Designing a minibinder against a DUF1854 domain-containing protein

The target is a DUF1854 domain-containing protein from Eubacteriales, or possibly one domain of it.

Target sequence: MRRERAVIQYIDGPEIKITENDGIFVDAEFFHTGEKLTNLEVHRLFPKSGGNHYLVLLDEDGEQRAIIRDAEQLMPESKEVVIRALKEYYTMPRITKIQKMTEKFLIWMWTVETDRGVITFEIRNHMASIKPLYDGRVLIKDANDNRYEVLDYRKLDMKSRKMLEPKL

Starting binder sequence: MLSERERRFIIREIRIMISLVKNLLEQGNVELAKEILEKLIEFVKEYGIEDEEIEREIEELKKEVAERMR

Modelled complex:
Amino acid sequence: MRRERAVIQYIDGPEIKITENDGIFVDAEFFHTGEKLTNLEVHRLFPKSGGNHYLVLLDEDGEQRAIIRDAEQLMPESKEVVIRALKEYYTMPRITKIQKMTEKFLIWMWTVETDRGVITFEIRNHMASIKPLYDGRVLIKDANDNRYEVLDYRKLDMKSRKMLEPKL
Amino acid sequence: MLSERERRFIIREIRIMISLVKNLLEQGNVELAKEILEKLIEFVKEYGIEDEEIEREIEELKKEVAERMR
């Protein structure tokens, strides 16, 4: 356990530049320190009651790097990026079961059960399309740039795990 | 009225909030830690989350905040 973490930046105004990276991920530049971070996620601390107040930026290890008190206080371009990343995160289908993965001519077709129903999608490069994160999270991007999340692959049924784990 | 999938998602958010409160206390930002902790307690009640470990961690944080605010 480390106690030498970076200080969490508290942003109560426009003192951060946030740019789009890839879907739910954003990049950030903190004006006071000059620090630049990439591949951050934006989450609402209070997803149902807080609106766009108290947003947290998380790095790829799940560590909190900043709190944005109010997205309305951000520079307009940064606000637009944050709102788009939040929308993608909260509308992203969550995979609960993998029914099958089939390959033909180096193209993979996945059929999965999600909280939005059964979905079939195409993946052309598993290494580029599957991103394991902290705490068993797995993000998947299909050939049309749609995203899906497995909340914790270790809690999937055995059949699903046997199909997914080799691709991590 | 929470589905199993909704409950798992909410618990993940609660753990992020707990981790955040701990980190703010370690950094000495006790006022913000207290504010976030109060909202976390309301959030847990709103969703009816009953989890023994979460409840224990929240009680420990409440004690630490009270001591640090004196």

All structures and binding outcomes here are computed predictions, not experimental measurements.

The first variant carries K39V, in the binder's second helix, where the lysine lies against target F46. Predicted binding is improved, and this becomes the best design so far. The valine keeps the F46 contact, and binder L24 now also meets target I8. A small hydrocarbon side chain probably suits an aromatic neighbour better than a flexible, charged one.

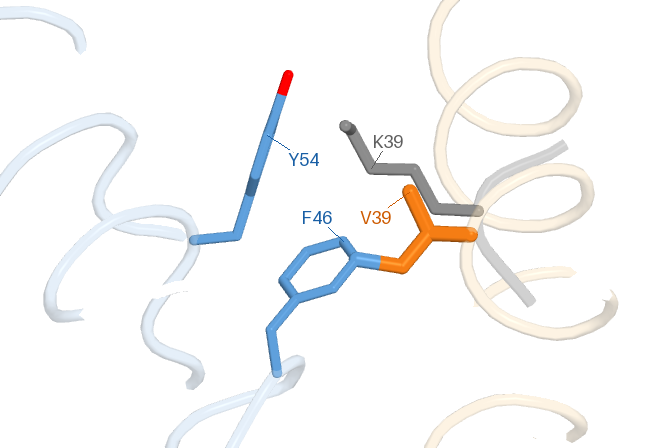
K39V near target F46 and Y54, with the old side chain in gray, the new one in orange and the target's residues in blue. Only one of the repeated predictions is pictured each time, with dashes for its possible hydrogen bonds; a bond that most other predictions lack is treated as absent in the text.

The next variant combines R5L and F43L. Binder R5, in the first helix, rests on target T96 and D115, while F43, in the second, rests on target P47. The modelled interface improves greatly, and both edits are carried forward. L5 keeps the arginine's partners and adds target R94 and L151, whereas L43 only grazes target F46. Leucine plausibly fits against L151 and the hydrocarbon stem of R94 without bringing a positive charge close, though the gain cannot be assigned to either edit alone.

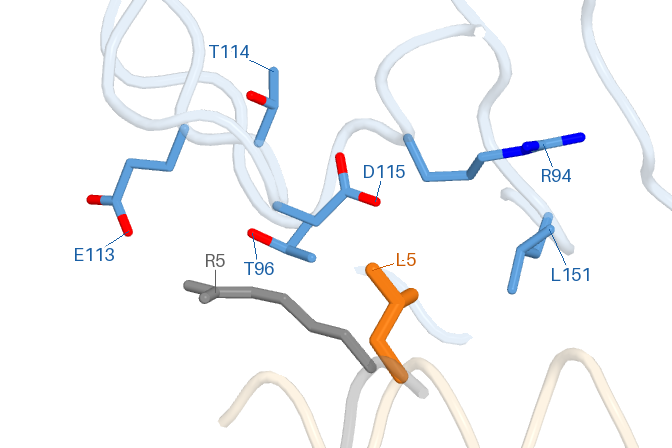
R5L with target R94, T96, D115 and L151.

R12W changes a first-helix arginine that forms a salt bridge with target E149 and a hydrogen bond with Y89, while lying near the positive charges of target R94 and R137. The edit is predicted to be very harmful and is dropped. Tryptophan lies against target Y134 and R137 but makes neither polar link. Binder E13 also loses its hydrogen bonds to target H43 and Y89, and binder F9 leaves R94. The arginine's polar links appear to outweigh any repulsion from its neighbours.

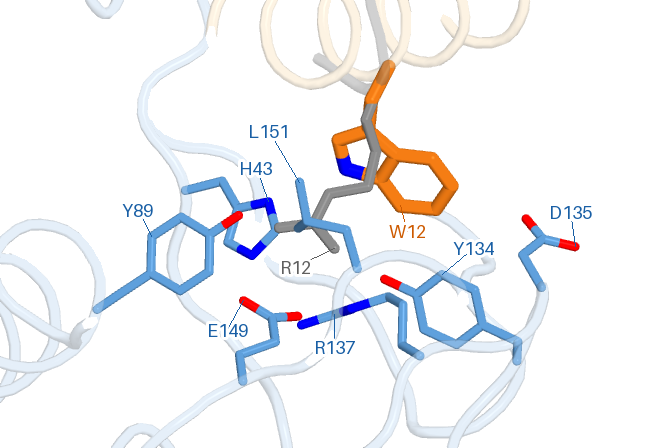
R12W with target Y89, Y134, R137 and E149.

Next come I16L and L43G together. I16, in the first helix, touches target L58, and L43 has only its glancing contact with F46. Predicted binding is improved over the best design so far, and both edits stay. L16 reaches target H43, L45 and Q64 as well as L58. Glycine offers almost no contact, but binder I14, M17 and Y47 now settle against F46, although E13 loses its hydrogen bond to H43. Leucine's shape may fit its site better, and removing the side chain at 43 may make room around F46; either could account for the gain.

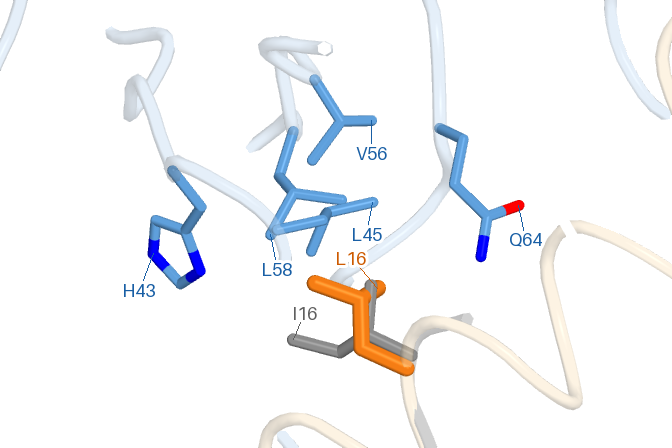
I16L with target H43, L45, L58 and Q64.

L32Q and L40M both alter the second helix, where L32 contacts target Y10 and I67 and L40 brushes F46. The modelled interface deteriorates, so neither is kept. Q32 retains Y10 but not I67, and M40 finds no stable partner; a new hydrogen bond from binder E35 to Y10 does not compensate. A polar amide may be unwelcome on this hydrophobic patch, or methionine may fit poorly at 40.

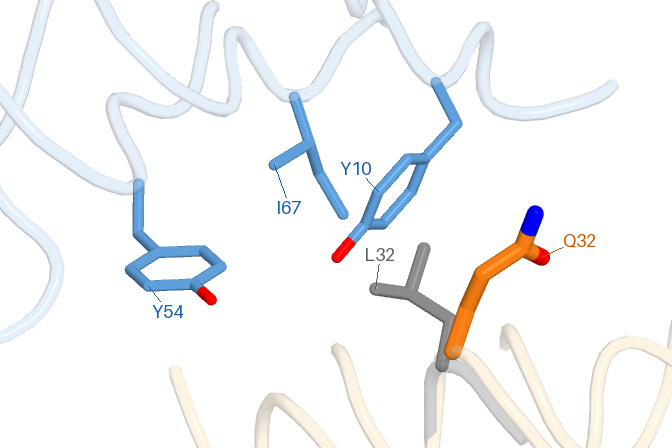
L32Q with target Y10, Y54 and I67.

Another variant pairs I14L with E42W. I14, in the first helix, sits against target F46, and E42, in the second, only just reaches S49. Predicted binding is essentially unchanged, and the edits are set aside. L14 keeps F46 and W42 leans on S49. Elsewhere, binder F9 gains target P47 and E13 regains its bond to H43, while L16 trades its packing against target H43, L58 and Q64 for a backbone hydrogen bond to Q64. The gains and losses may simply cancel.

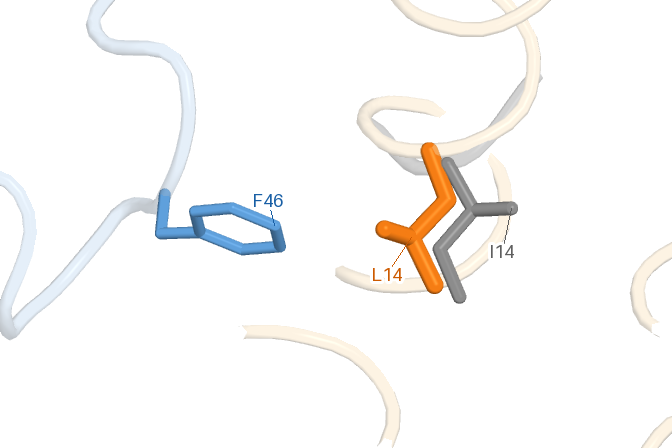
I14L beside target F46.

L24T and Q27M lie toward the end of the first helix. L24 contacts target I8 and I67, while Q27 lies along V7 and I8 and hydrogen-bonds to the backbone of A6 and I8. The pair is predicted to be harmful and is discarded. Threonine touches target Y10 in place of the isoleucines, and methionine keeps the packing without the hydrogen bonds. The likely cost is lost hydrophobic cover, the loss of an amide that pairs with the target's backbone, or both.

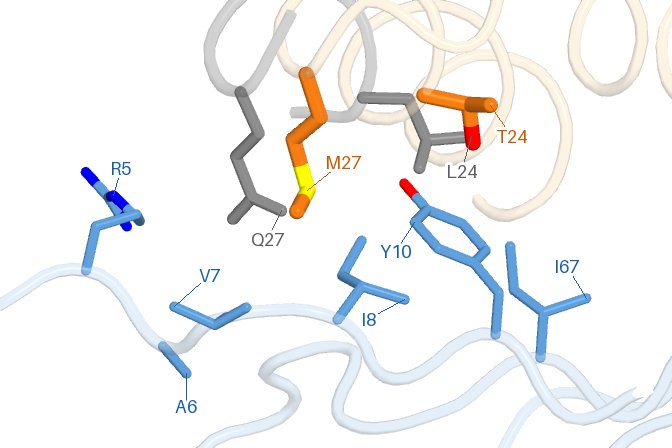
L24T and Q27M with target A6, V7, I8, Y10 and I67.

R12Y returns to the arginine that bonds with target E149 and Y89. Predicted binding is reduced, and R12 stays. Tyrosine both packs against and hydrogen-bonds to target Y134 and R137, but the original links are gone, as are the contacts of binder R8 with target L151 and binder F9 with R94. Hydrogen bonds to other partners seem unable to replace what the charged side chain provides.

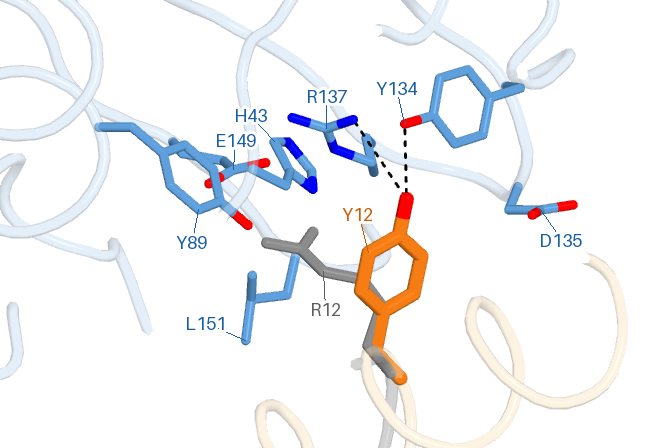
R12Y with target Y89, Y134, R137 and E149.

R12V and L16H together replace that same arginine and the leucine that sits among target H43, L45, L58 and Q64. The modelled interface deteriorates, and the best design so far stands. Valine makes no lasting contact. H16 touches target Y134 and has a backbone hydrogen bond to Q64 but gives up the leucine's packing, and binder S19 loses its own bond to Q64. The missing salt bridge could be enough to explain the result, so the effect of histidine remains uncertain.

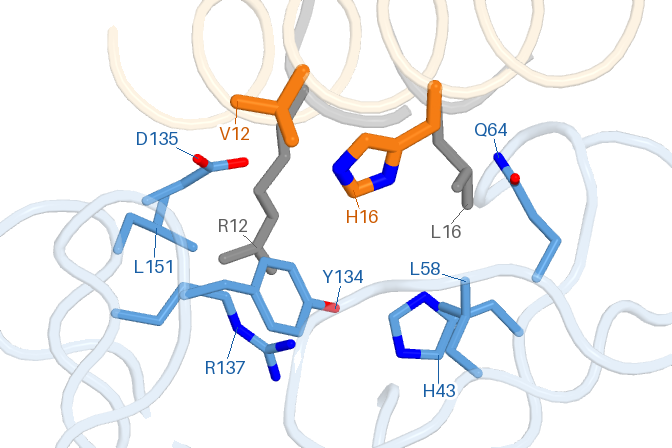
R12V and L16H with target H43, L58, Q64, Y134 and R137.

L32V shortens the binder leucine that contacts target Y10 and I67. The edit is predicted to be harmless, but offers no gain and is not adopted. Valine keeps only Y10, and binder Q27 loses its bond to the backbone of target A6. Since glutamine also lost I67, that contact probably does not explain the decline with L32Q and L40M; polarity at 32 or the change at 40 is more likely.

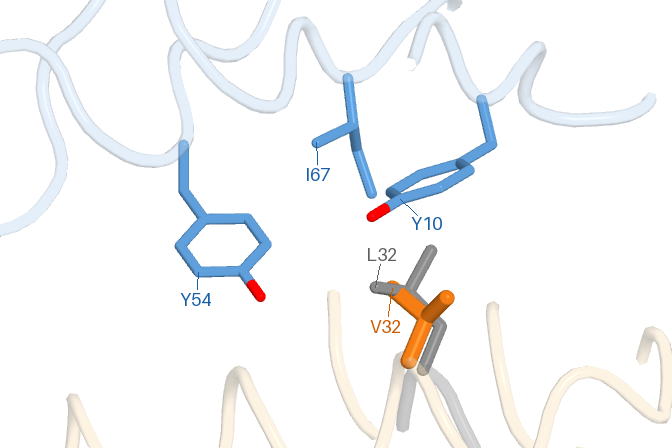
L32V with target Y10, Y54 and I67.

R8A removes a first-helix arginine that lies against target L151 and K155, close to the lysine's like charge. Predicted binding stays about level, and R8 is retained. Alanine hardly reaches L151; binder Y47 gains a hydrogen bond to the backbone of target K48, and L16 loses H43. Relief from repulsion may offset the lost packing, or this position may contribute little.

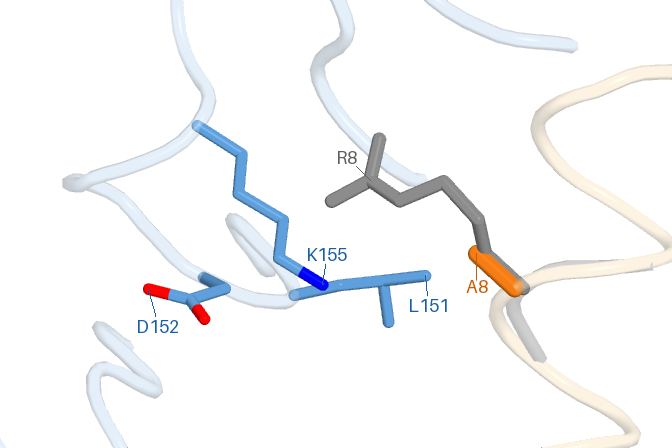
R8A with target L151, D152 and K155.

F9L and E26I both fall in the first helix. F9 contacts target Y89, Y90, R94 and L151, while E26 skims target R5. The pair is predicted to be helpful and gives a new best design so far. L9 keeps only L151, and I26 rests against target R5. Binder V39 gains target N52, while Q27 loses its bond to A6. The contacts do not readily explain the gain, since the smaller residue at 9 touches less of the target.

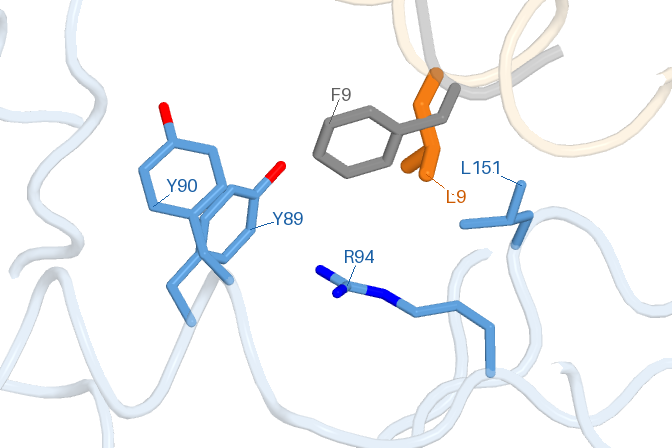
F9L with target Y89, Y90, R94 and L151.

On this background, R12W is combined with L32V. Binder R12 still bonds with target E149 and Y89, and L32 now touches target Y10, Y54 and I67. Predicted binding is reduced, and both edits are dropped. W12 lies against target H43, L58 and Y134, V32 touches only Y10, and binder V39 loses N52. As L32V alone was tolerated earlier and R12W was not, the lost arginine is the likelier cause.

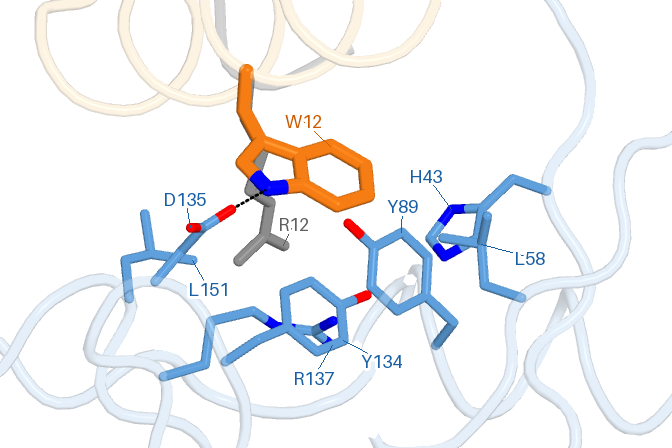
R12W with target H43, L58, Y89, Y134 and R137.

R12Y is then paired with R68A, replacing the partner of target E149 and Y89 along with a third-helix arginine that has no regular contact with the target. This variant is predicted to be harmful and is not kept. Y12 meets target H43 and hydrogen-bonds to Y134, while A68 stays clear of the target. An indirect effect from 68 is possible, but the result matches every other variant that gives up the E149 salt bridge.

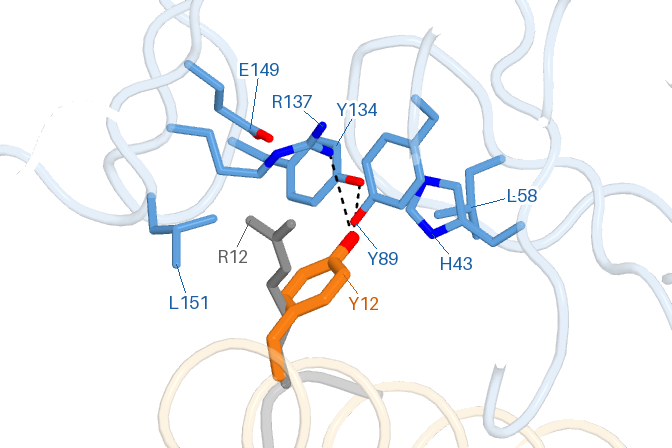
R12Y with target H43, Y89, Y134 and E149.

L5R and E46D change the binder leucine that contacts target R94, T96, D115 and L151, and a second-helix glutamate that hydrogen-bonds to target S49. The modelled interface deteriorates, and the edits are discarded. The restored arginine forms a salt bridge with D115 and hydrogen bonds to the backbone of target Y90 and M92, but leaves T96 and L151 and sits near positively charged R94 and R116. The shorter D46 loses the S49 bond. The result fits the earlier suggestion that position 5 prefers leucine, although the change at 46 may share the cost.

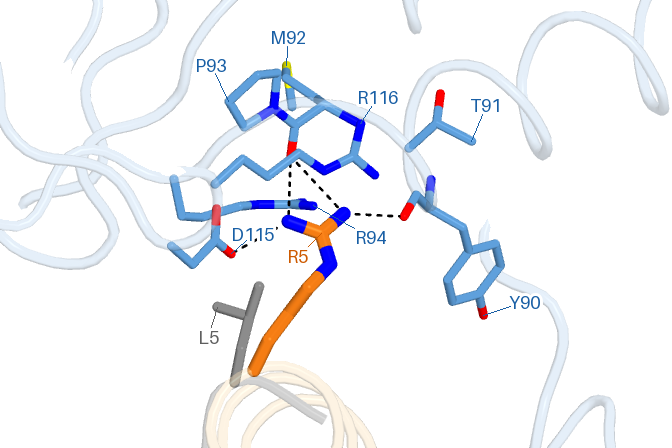
L5R with target Y90, M92, R94, D115 and R116, the old binder laid onto the new pose.

I26E restores glutamate where the binder's isoleucine rests against target R5. Predicted binding is about the same, so I26 remains. The glutamate makes only slight contact and forms no salt bridge. Because undoing E26I has so little effect, the earlier gain from that pair probably came from F9L.

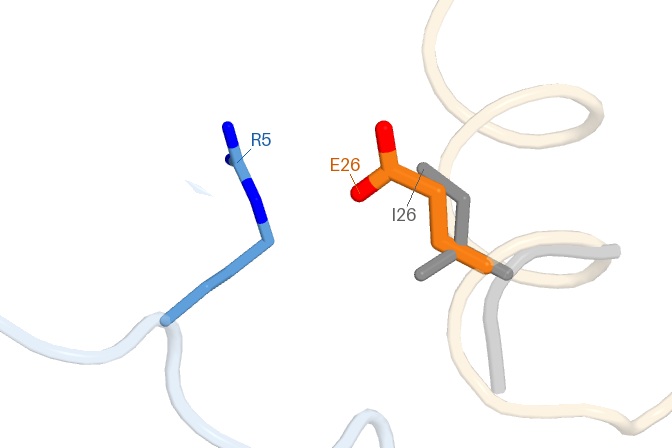
I26E beside target R5.

The best design overall is the one produced by F9L and E26I. It differs from the start by R5L, F9L, I16L, E26I, K39V and F43G, its predicted binding is greatly improved, and its interface is modelled with confidence.

Final binder sequence: MLSELERRLIIREIRLMISLVKNLLIQGNVELAKEILEVLIEGVKEYGIEDEEIEREIEELKKEVAERMR

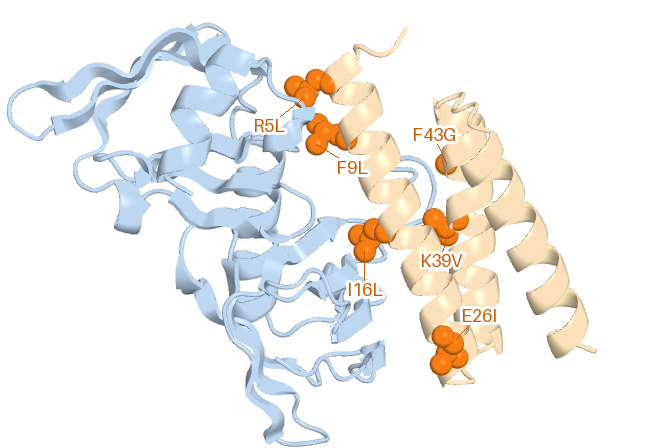
The final complex, with the target in pale blue, the binder in pale orange and the side chains that differ from the start as orange spheres.

Against this target, the predictions most clearly favor arginine at binder position 12, bonded to target E149 and Y89. Every variant with tryptophan, tyrosine or valine there fares worse. Around it, they favor leucine at 9 and probably at 5, beside target L151, and leucine at 16, against target H43, L58 and Q64. Near target F46 they favor small side chains, valine at 39 and glycine at 43, with binder I14, M17, L40 and Y47 covering the ring. The evidence for 5, 16 and 43 comes only from paired edits.

Other paired edits suggest keeping hydrophobic side chains at 24 and 32 against target I8, Y10 and I67, glutamine at 27 for the target's backbone, and glutamate at 46 for target S49. Positions 8 and 26 appear tolerant. The predictions weigh against trading the salt bridge at 12 for aromatic packing and, more tentatively, against a positive charge at 5 or polar side chains on the hydrophobic patches.